Editing an antibody Fv against a Bacillus group-specific protein

The starting design is an antibody Fv whose heavy chain (HC) and light chain (LC) sit across a largely helical surface of a group-specific protein from Bacillus. All structures and binding effects described here are predicted by computation, not measured in a laboratory.

Target sequence: MNSEKSEMGIHTKKMIKSLEQKMAFCVKVVFKSIRNDEEKKINEVIHNSISDINMMLSLIETYMKVEKESTKELKQLQKKLIQTRSYIEFECNKLKISI

Starting design: VH: EVQLQQSGAELVKPGASVKLSCTASGFTFKRSWSHWVKQRPEQGLEWIGRIILSNGDTKYDPKFQGKATITADTSSNTAYLQLSSLTSEDTAVYYCARGVFLLYWGQGTTLTVSS VL: DIVLTQSQKFMSTSVGDRVSVTCKASQNIFMSVAWYQQKPGQSPKALIYSAFIRDSGVPDRFTGSGSGTDFTLTISNVQSEDLAEYFCQQHRDFPYTFGGGTKLEIK

Structure prediction before any mutation:
Amino acid sequence: MNSEKSEMGIHTKKMIKSLEQKMAFCVKVVFKSIRNDEEKKINEVIHNSISDINMMLSLIETYMKVEKESTKELKQLQKKLIQTRSYIEFECNKLKISI
Amino acid sequence: EVQLQQSGAELVKPGASVKLSCTASGFTFKRSWSHWVKQRPEQGLEWIGRIILSNGDTKYDPKFQGKATITADTSSNTAYLQLSSLTSEDTAVYYCARGVFLLYWGQGTTLTVSS
Amino acid sequence: DIVLTQSQKFMSTSVGDRVSVTCKASQNIFMSVAWYQQKPGQSPKALIYSAFIRDSGVPDRFTGSGSGTDFTLTISNVQSEDLAEYFCQQHRDFPYTFGGGTKLEIK
């Protein structure tokens, strides 16, 4: 493995791990607010979490374009972010929480 | 802290009906759902249905349609499970649970249907 | 109905060990899984919801993971009080359904 490829792979792995942690945090904050019936916060928390997921999707797309890197791991993260956004929207709709 | 208190054990004959109760204390969730769950040793946990306390809306597992009727009295913060035309298959422990994610559970009510 | 399968009905472990309880859904349920602990003679107690979110007061040695169809409850540093039956439950669609349970015995 070339040192340049290894360096780019390490940077990409670190970014992926950071975004996965932020994605998990988005889910936790939304459903903690729902669990605790935090009526005044629920809509704001959901909006902010969806916005954060959308920004992460945009970041990944820009990163792949600029770095000319489209790894299997980056595409898997995009898919997981889209699924996570859909999960939040689905559960909010089931609970009749306006988004 | 939310606590769920269920009515006491029941011993009933086949063909009868029974009405079990579950009263919550502590505080009221605005999005509160009240669930009923049946447990038998060999069949595990079976979700019967739920009622939304604020509007009385119900959902049932189709297996319990016609067997179970879930009602609620919001003034007493109490949910009810009525079981009709009892058979030996209805012998079980019945739990109530509260919350969107079934986070709070009652102590269970043992129902024995014996001829 | 969404069927949840816990392939191991019984597991035996020792204090301090790490054990994993598995749950497989008959279809994609995304992250819509909860985990419950039921000790002998007691009501179920919620541990995890949304596949990985610990309920309040649950020790951090309990972790949930997975998405889609394959889910795992991992108990690190097993304690004697972890003697219980563990159930998964899906909250994706009505009717809600439970796995068959996994009884954990502590040597």

Numbering runs sequentially along each chain. Binder residues carry the label HC or LC, and unlabelled residues belong to the target.

LC Phe52 and LC Ile53 cover a helical patch formed by Ala24, Val27 and Lys28. Farther along, HC Phe101 rests on Phe31, and LC Asp55 forms a salt bridge with Arg35. On another helical stretch, LC Ser50 hydrogen bonds to Tyr87, LC Ser32 to Glu91, and both LC Tyr96 and the LC His91 backbone to Lys94. HC Trp33 and HC Val100 lie against Leu95, while HC Lys30 and HC Arg31 pair with Glu39 and Asp37, respectively.

Round 1 changes LC serine 32 to asparagine and LC serine 50 to phenylalanine, and the modelled interface deteriorates sharply. The serines hydrogen bond to Glu91 and Tyr87, whereas the variant cannot be placed reliably on the target. Larger side chains may crowd this polar patch, but neither edit can be blamed alone. The starting design remains the current lead.

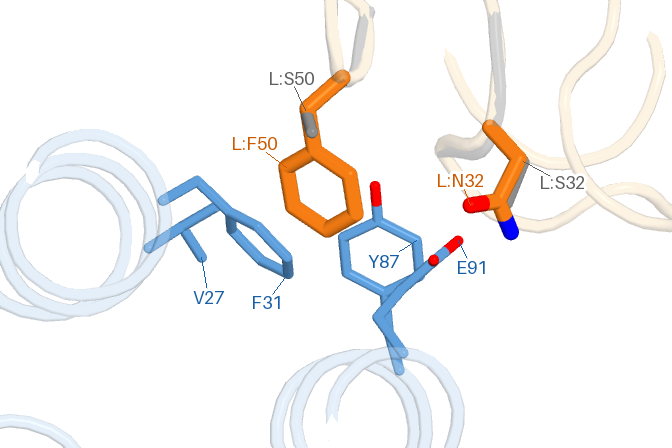
LC serine 32 to asparagine and LC serine 50 to phenylalanine, overlaid on the earlier pose, with old side chains gray, new ones orange, and target Val27, Phe31, Tyr87 and Glu91 blue. The close-ups each come from a single predicted structure, whose polar contacts are dashed; the description keeps to bonds found in a majority of the models.

Round 2, HC valine 100 to arginine in CDR-H3, is predicted to stabilize the complex. Valine touches only Leu95. Arginine keeps that contact, reaches Ile34 and hydrogen bonds to the Leu95 backbone, while HC Ile52 meets Lys96. A long aliphatic stem ending in hydrogen bond donors seems to suit this helix end, where backbone carbonyls tend to be exposed. The variant becomes the current lead.

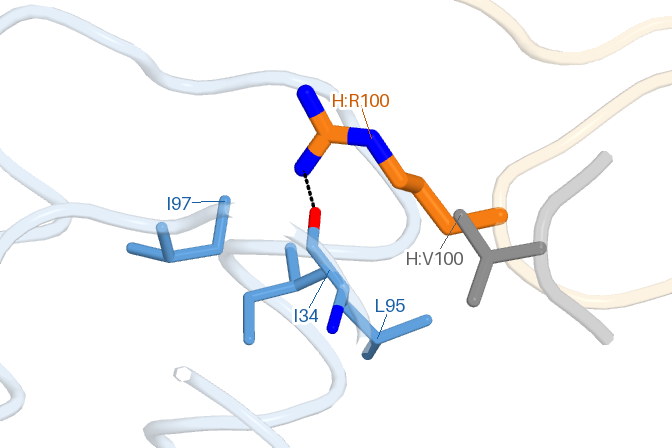
HC valine 100 to arginine, with Ile34, Leu95 and Ile97.

Round 3 combines LC serine 32 to alanine with LC phenylalanine 52 to leucine and is predicted to be harmful. Alanine touches Tyr87 but has no hydroxyl for Glu91, and leucine loses the ring's contacts with Ala24 and Val27. Either loss could matter, and both edits are dropped.

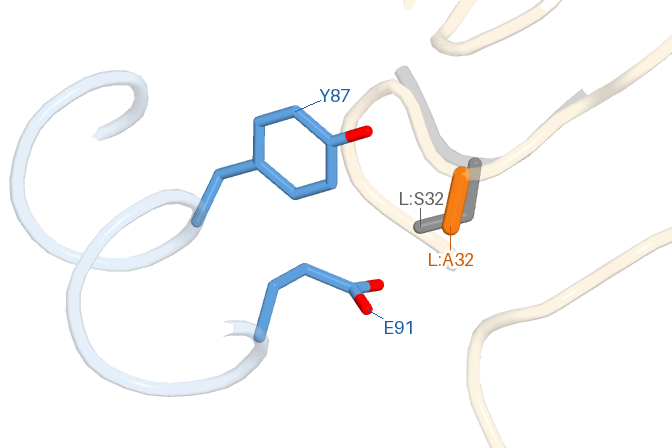
LC serine 32 to alanine, with Tyr87 and Glu91.

In round 4, LC serine 32 to tyrosine and LC phenylalanine 52 to asparagine are predicted to destabilize the complex severely. No dependable pose emerges. The pair plausibly puts too much bulk beside Glu91 while stripping nonpolar cover from Ala24 and Val27. The current lead stands.

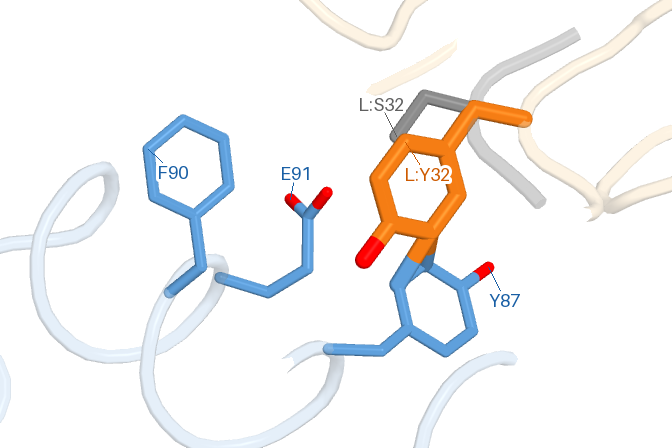
LC serine 32 to tyrosine, with Tyr87, Phe90 and Glu91.

Round 5 tests LC phenylalanine 52 to leucine alone, and the modelled interface deteriorates. This CDR-L2 position again loses its hold on Ala24 and Val27, and neighbouring LC Ile53 slips off Val27. Hydrophobicity is apparently insufficient without the ring's reach and broad face, so phenylalanine stays.

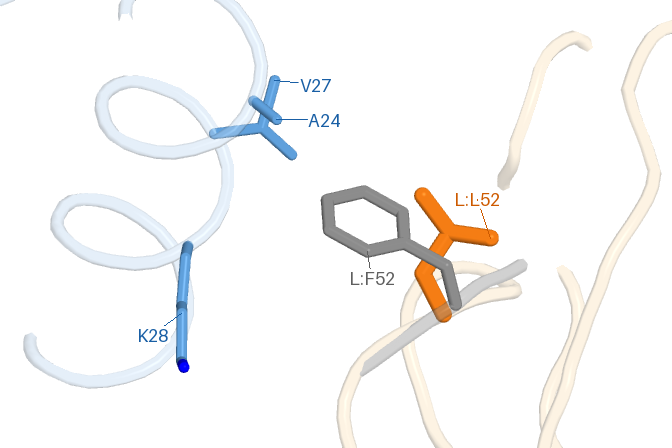
LC phenylalanine 52 to leucine, with Ala24, Val27 and Lys28.

Round 6, HC aspartate 57 to serine in CDR-H2, is predicted to be harmless but brings no clear gain. Aspartate only grazes Lys96, and serine makes no lasting contact, which suggests a peripheral position. The edit is not kept.

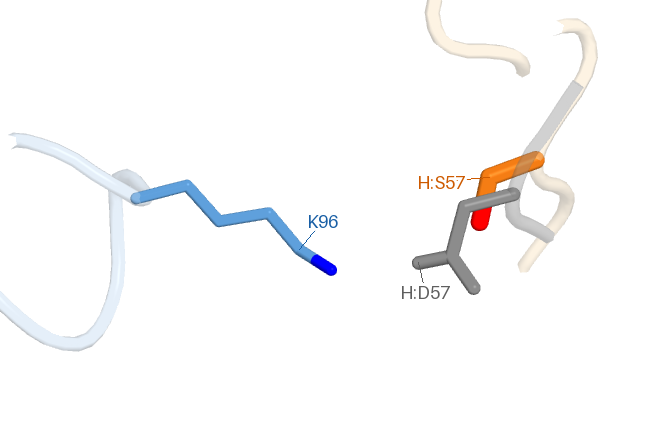
HC aspartate 57 to serine, with Lys96.

Round 7 changes LC serine 50 to asparagine and LC tyrosine 96 to isoleucine, and the modelled interface improves. In CDR-L2, asparagine preserves the hydrogen bond to Tyr87 and also reaches Phe31. In CDR-L3, isoleucine gives up the bond to Lys94. Elsewhere, HC Arg100 gains a salt bridge with Asp37 and contact with Ile97. The gains appear to outweigh the loss, though this round cannot divide the credit. Both edits enter the current lead.

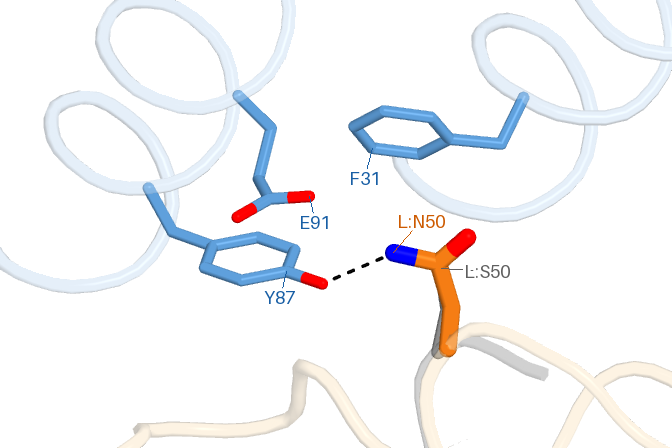
LC serine 50 to asparagine, with Phe31, Tyr87 and Glu91.

Round 8 pairs HC arginine 50 to serine with LC tyrosine 49 to phenylalanine and is predicted to be very harmful. The HC edit removes a marginal contact with Lys96, while the new ring at framework position LC 49 still lies against Phe31 and Arg35. HC Tyr104 loses its hydrogen bond to Arg35 and LC Phe52 leaves Lys28, but these modest changes do not explain so large an effect. Neither edit is retained.

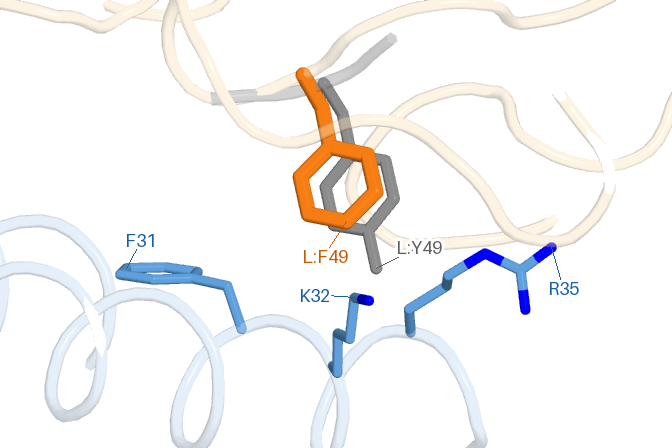
LC tyrosine 49 to phenylalanine, with Phe31, Lys32 and Arg35.

With LC tyrosine 49 to proline and LC isoleucine 53 to valine in round 9, the modelled interface deteriorates greatly. Proline keeps Phe31 but loses Arg35, and the shorter valine keeps Lys28 while trading Val27 and Lys32 for Phe31. HC Trp33 also leaves Leu95 and Lys96. Proline may distort the backbone leading into CDR-L2, although its effect is not isolated. The pair is discarded.

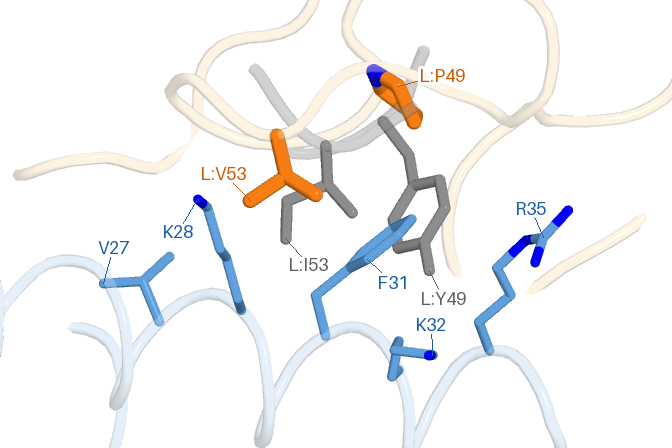
LC tyrosine 49 to proline and LC isoleucine 53 to valine, with Val27, Lys28, Phe31, Lys32 and Arg35.

Round 10, LC aspartate 55 to threonine, is predicted to destabilize the complex strongly. Neutral threonine cannot replace the salt bridge from CDR-L2 to Arg35, and the variant has no trustworthy placement. That charge pair probably anchors the interface, and aspartate stays.

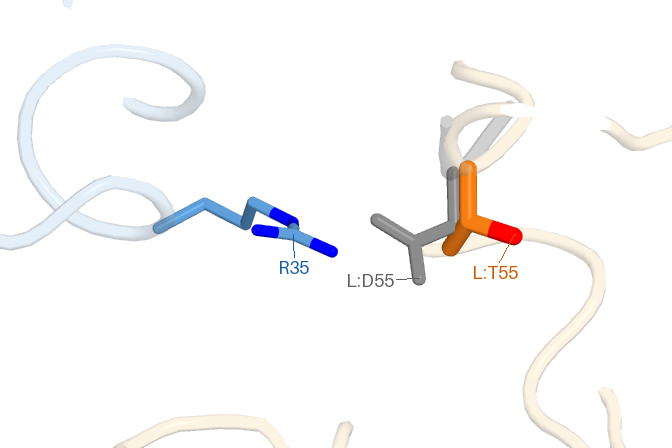
LC aspartate 55 to threonine, overlaid on the earlier pose, with Arg35.

In round 11, HC arginine 100 to isoleucine and LC histidine 91 to lysine are predicted to be harmful. Isoleucine still touches Leu95 but loses the backbone hydrogen bond, the Asp37 salt bridge and the Ile97 contact. Lysine turns histidine's hydrogen bond with Glu91 into a salt bridge, yet brings positive charge close to Lys94. Lost contacts and repulsion may both contribute, and the current lead is unchanged.

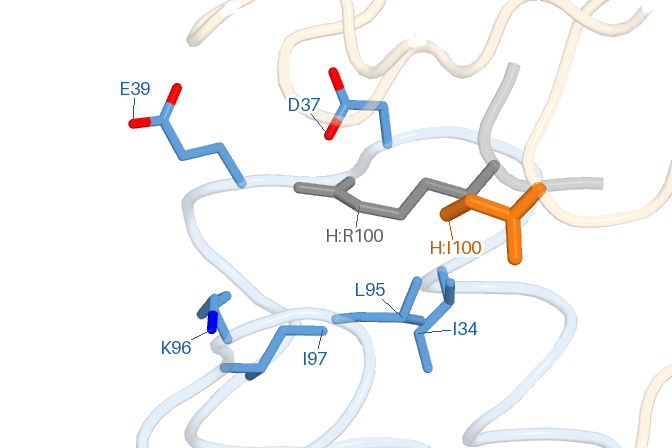
HC arginine 100 to isoleucine, with Asp37, Glu39, Leu95 and Ile97.

Round 12 couples HC arginine 100 to isoleucine with LC methionine 31 to leucine, and the modelled interface deteriorates. Isoleucine again reaches only Leu95. In CDR-L1, leucine stays against Tyr87 but lacks the hydrogen bond that methionine's backbone makes to it. Both edits are dropped. The recurring decline suggests that arginine's polar tip matters, although isoleucine is never tested alone.

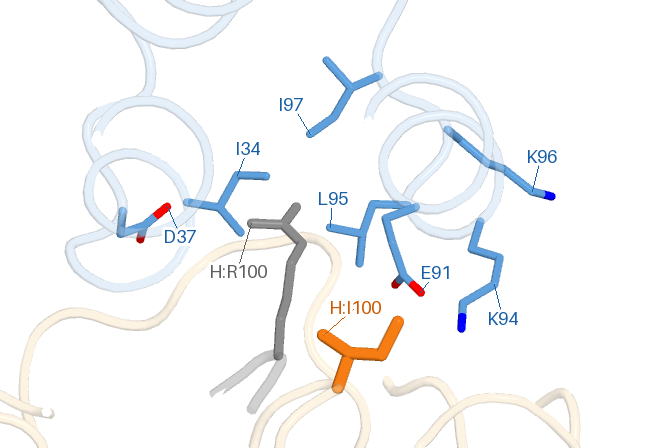
HC arginine 100 to isoleucine, with Asp37, Glu91, Lys94, Leu95 and Ile97.

Round 13 changes HC tyrosine 104 to glutamate and LC isoleucine 53 to tyrosine, leaving the modelled interface about as good as before. Glutamate loses the hydrogen bond to Arg35 and, despite its charge, forms no steady salt bridge. LC Tyr53 keeps Lys28 but releases Val27 and Lys32. New contacts elsewhere, including HC Phe101 with Ile34 and LC Tyr49 with Lys32, may compensate. The pair is not carried forward.

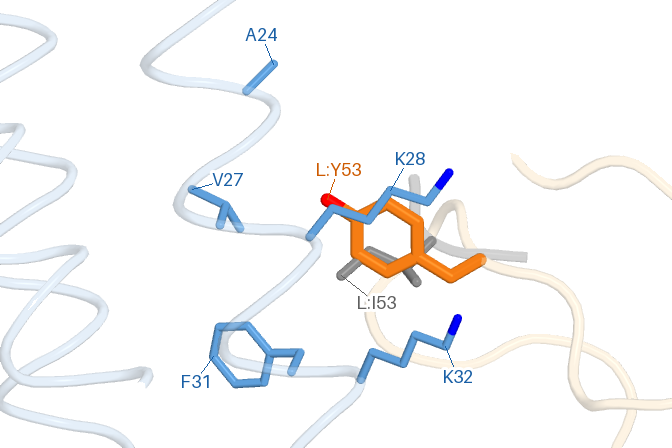
LC isoleucine 53 to tyrosine, with Val27, Lys28, Phe31 and Lys32.

Round 14, LC serine 32 to arginine in CDR-L1, is predicted to be severely harmful. Arginine could in principle pair with Glu91, serine's hydrogen bond partner, but no reliable pose results. Every variant with a larger residue here shares that fate, whereas the alanine variant still docks. Space therefore seems to be the constraint, and serine stays.

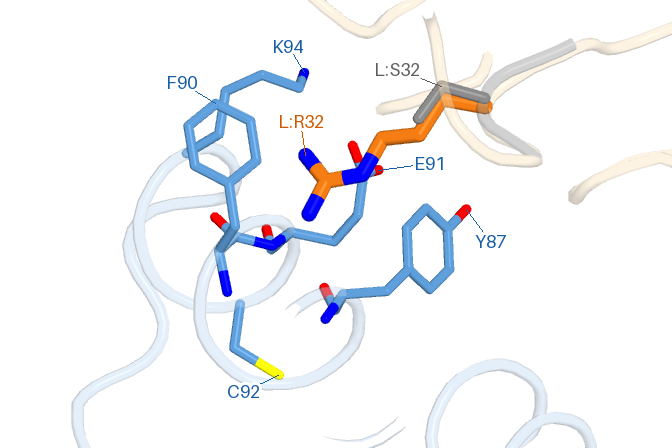
LC serine 32 to arginine, overlaid on the earlier pose, with Tyr87, Phe90, Glu91 and Lys94.

In round 15, HC leucine 103 to arginine and LC phenylalanine 30 to leucine are predicted to destabilize the complex. HC Arg103 maintains contact with Arg35 and bonds to its backbone, but sets like charges close together, and HC Tyr104 loses its bond to Arg35. LC Leu30 keeps Tyr87 and adds Gln83. Repulsion is a plausible but unproven cause, and neither edit is kept.

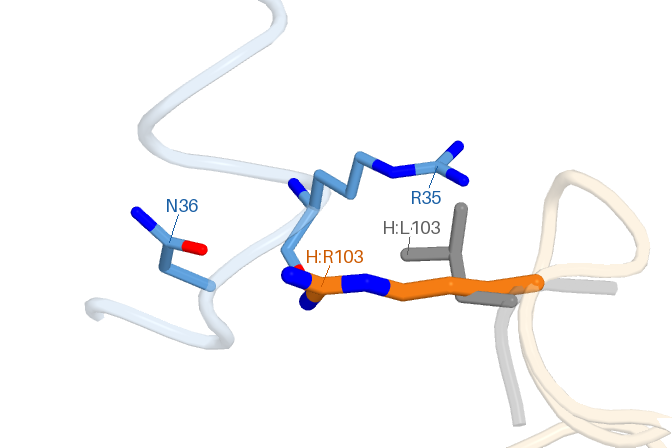
HC leucine 103 to arginine, with Arg35 and Asn36.

Round 16 reverts LC asparagine 50 to serine, and the modelled interface deteriorates. Serine still bonds to Tyr87 but no longer touches Phe31. This isolates a benefit of asparagine, probably its ability to engage both aromatic residues, and it remains in the current lead.

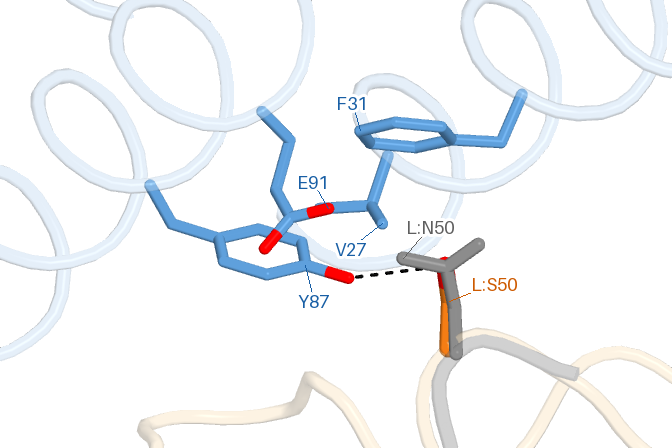
LC asparagine 50 to serine, with Val27, Phe31, Tyr87 and Glu91.

Round 17 joins HC phenylalanine 101 to tyrosine with LC histidine 91 to serine and is predicted to be harmless, without clear benefit. Tyrosine preserves the ring's contacts with Phe31 and Leu95, and its hydroxyl gains no target partner. Serine loses the hydrogen bond to Glu91 while its backbone still bonds to Lys94. The current lead stands.

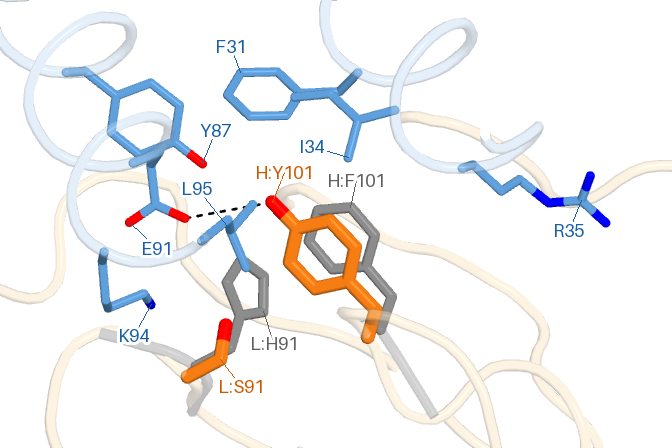
HC phenylalanine 101 to tyrosine and LC histidine 91 to serine, with Phe31, Glu91, Lys94 and Leu95.

Round 18, LC histidine 91 to serine alone, is predicted to be helpful. This CDR-L3 position again keeps its backbone bond to Lys94 and loses Glu91, and HC Phe101 moves off Phe31. The contacts do not explain the gain, though a smaller side chain may ease crowding. Comparison with round 17 suggests that HC Tyr101 cancels the benefit. The serine edit is kept.

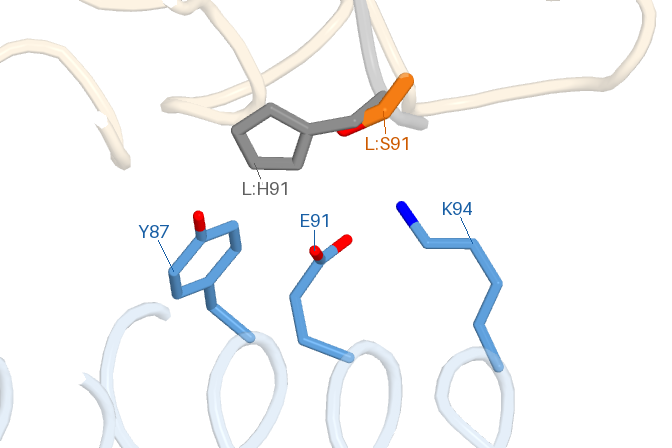
LC histidine 91 to serine, with Tyr87, Glu91 and Lys94.

The best design overall carries HC valine 100 to arginine, LC serine 50 to asparagine, LC histidine 91 to serine and LC tyrosine 96 to isoleucine. Together they are predicted to stabilize the complex greatly relative to the start, with moderate confidence in the modelled interface.

Final design: VH: EVQLQQSGAELVKPGASVKLSCTASGFTFKRSWSHWVKQRPEQGLEWIGRIILSNGDTKYDPKFQGKATITADTSSNTAYLQLSSLTSEDTAVYYCARGRFLLYWGQGTTLTVSS VL: DIVLTQSQKFMSTSVGDRVSVTCKASQNIFMSVAWYQQKPGQSPKALIYNAFIRDSGVPDRFTGSGSGTDFTLTISNVQSEDLAEYFCQQSRDFPITFGGGTKLEIK

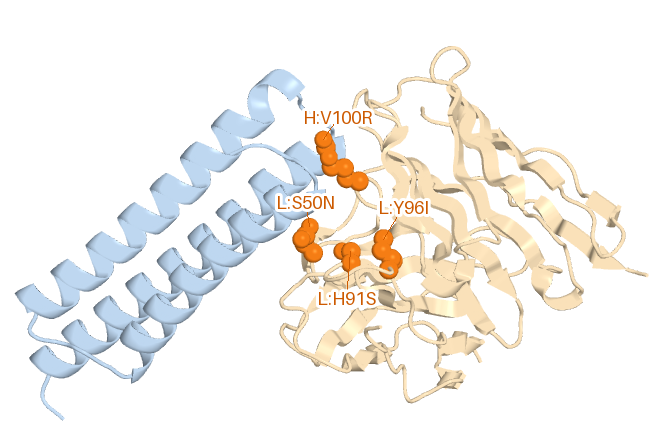
The whole final complex, with the target pale blue, the binder pale orange and side chains that differ from the start as orange spheres.

Against this target, the predictions favor an aromatic ring at LC 52 over Ala24 and Val27, aspartate at LC 55 opposite Arg35, and a small hydrogen bonding serine at LC 32 beside Glu91. They also favor side chains that combine packing with polar contacts: arginine at HC 100 spanning Asp37, Leu95 and Ile97, and asparagine at LC 50 linking Phe31 and Tyr87. At LC 91, where the backbone engages Lys94, serine is preferred to histidine.

The predictions argue against bulk at LC 32, loss of the ring at LC 52 and loss of the charge at LC 55. With less certainty, because the evidence comes from paired edits, they also favor keeping LC Tyr49, HC Arg50 and HC Phe101, and avoiding new positive charge beside Arg35 or Lys94.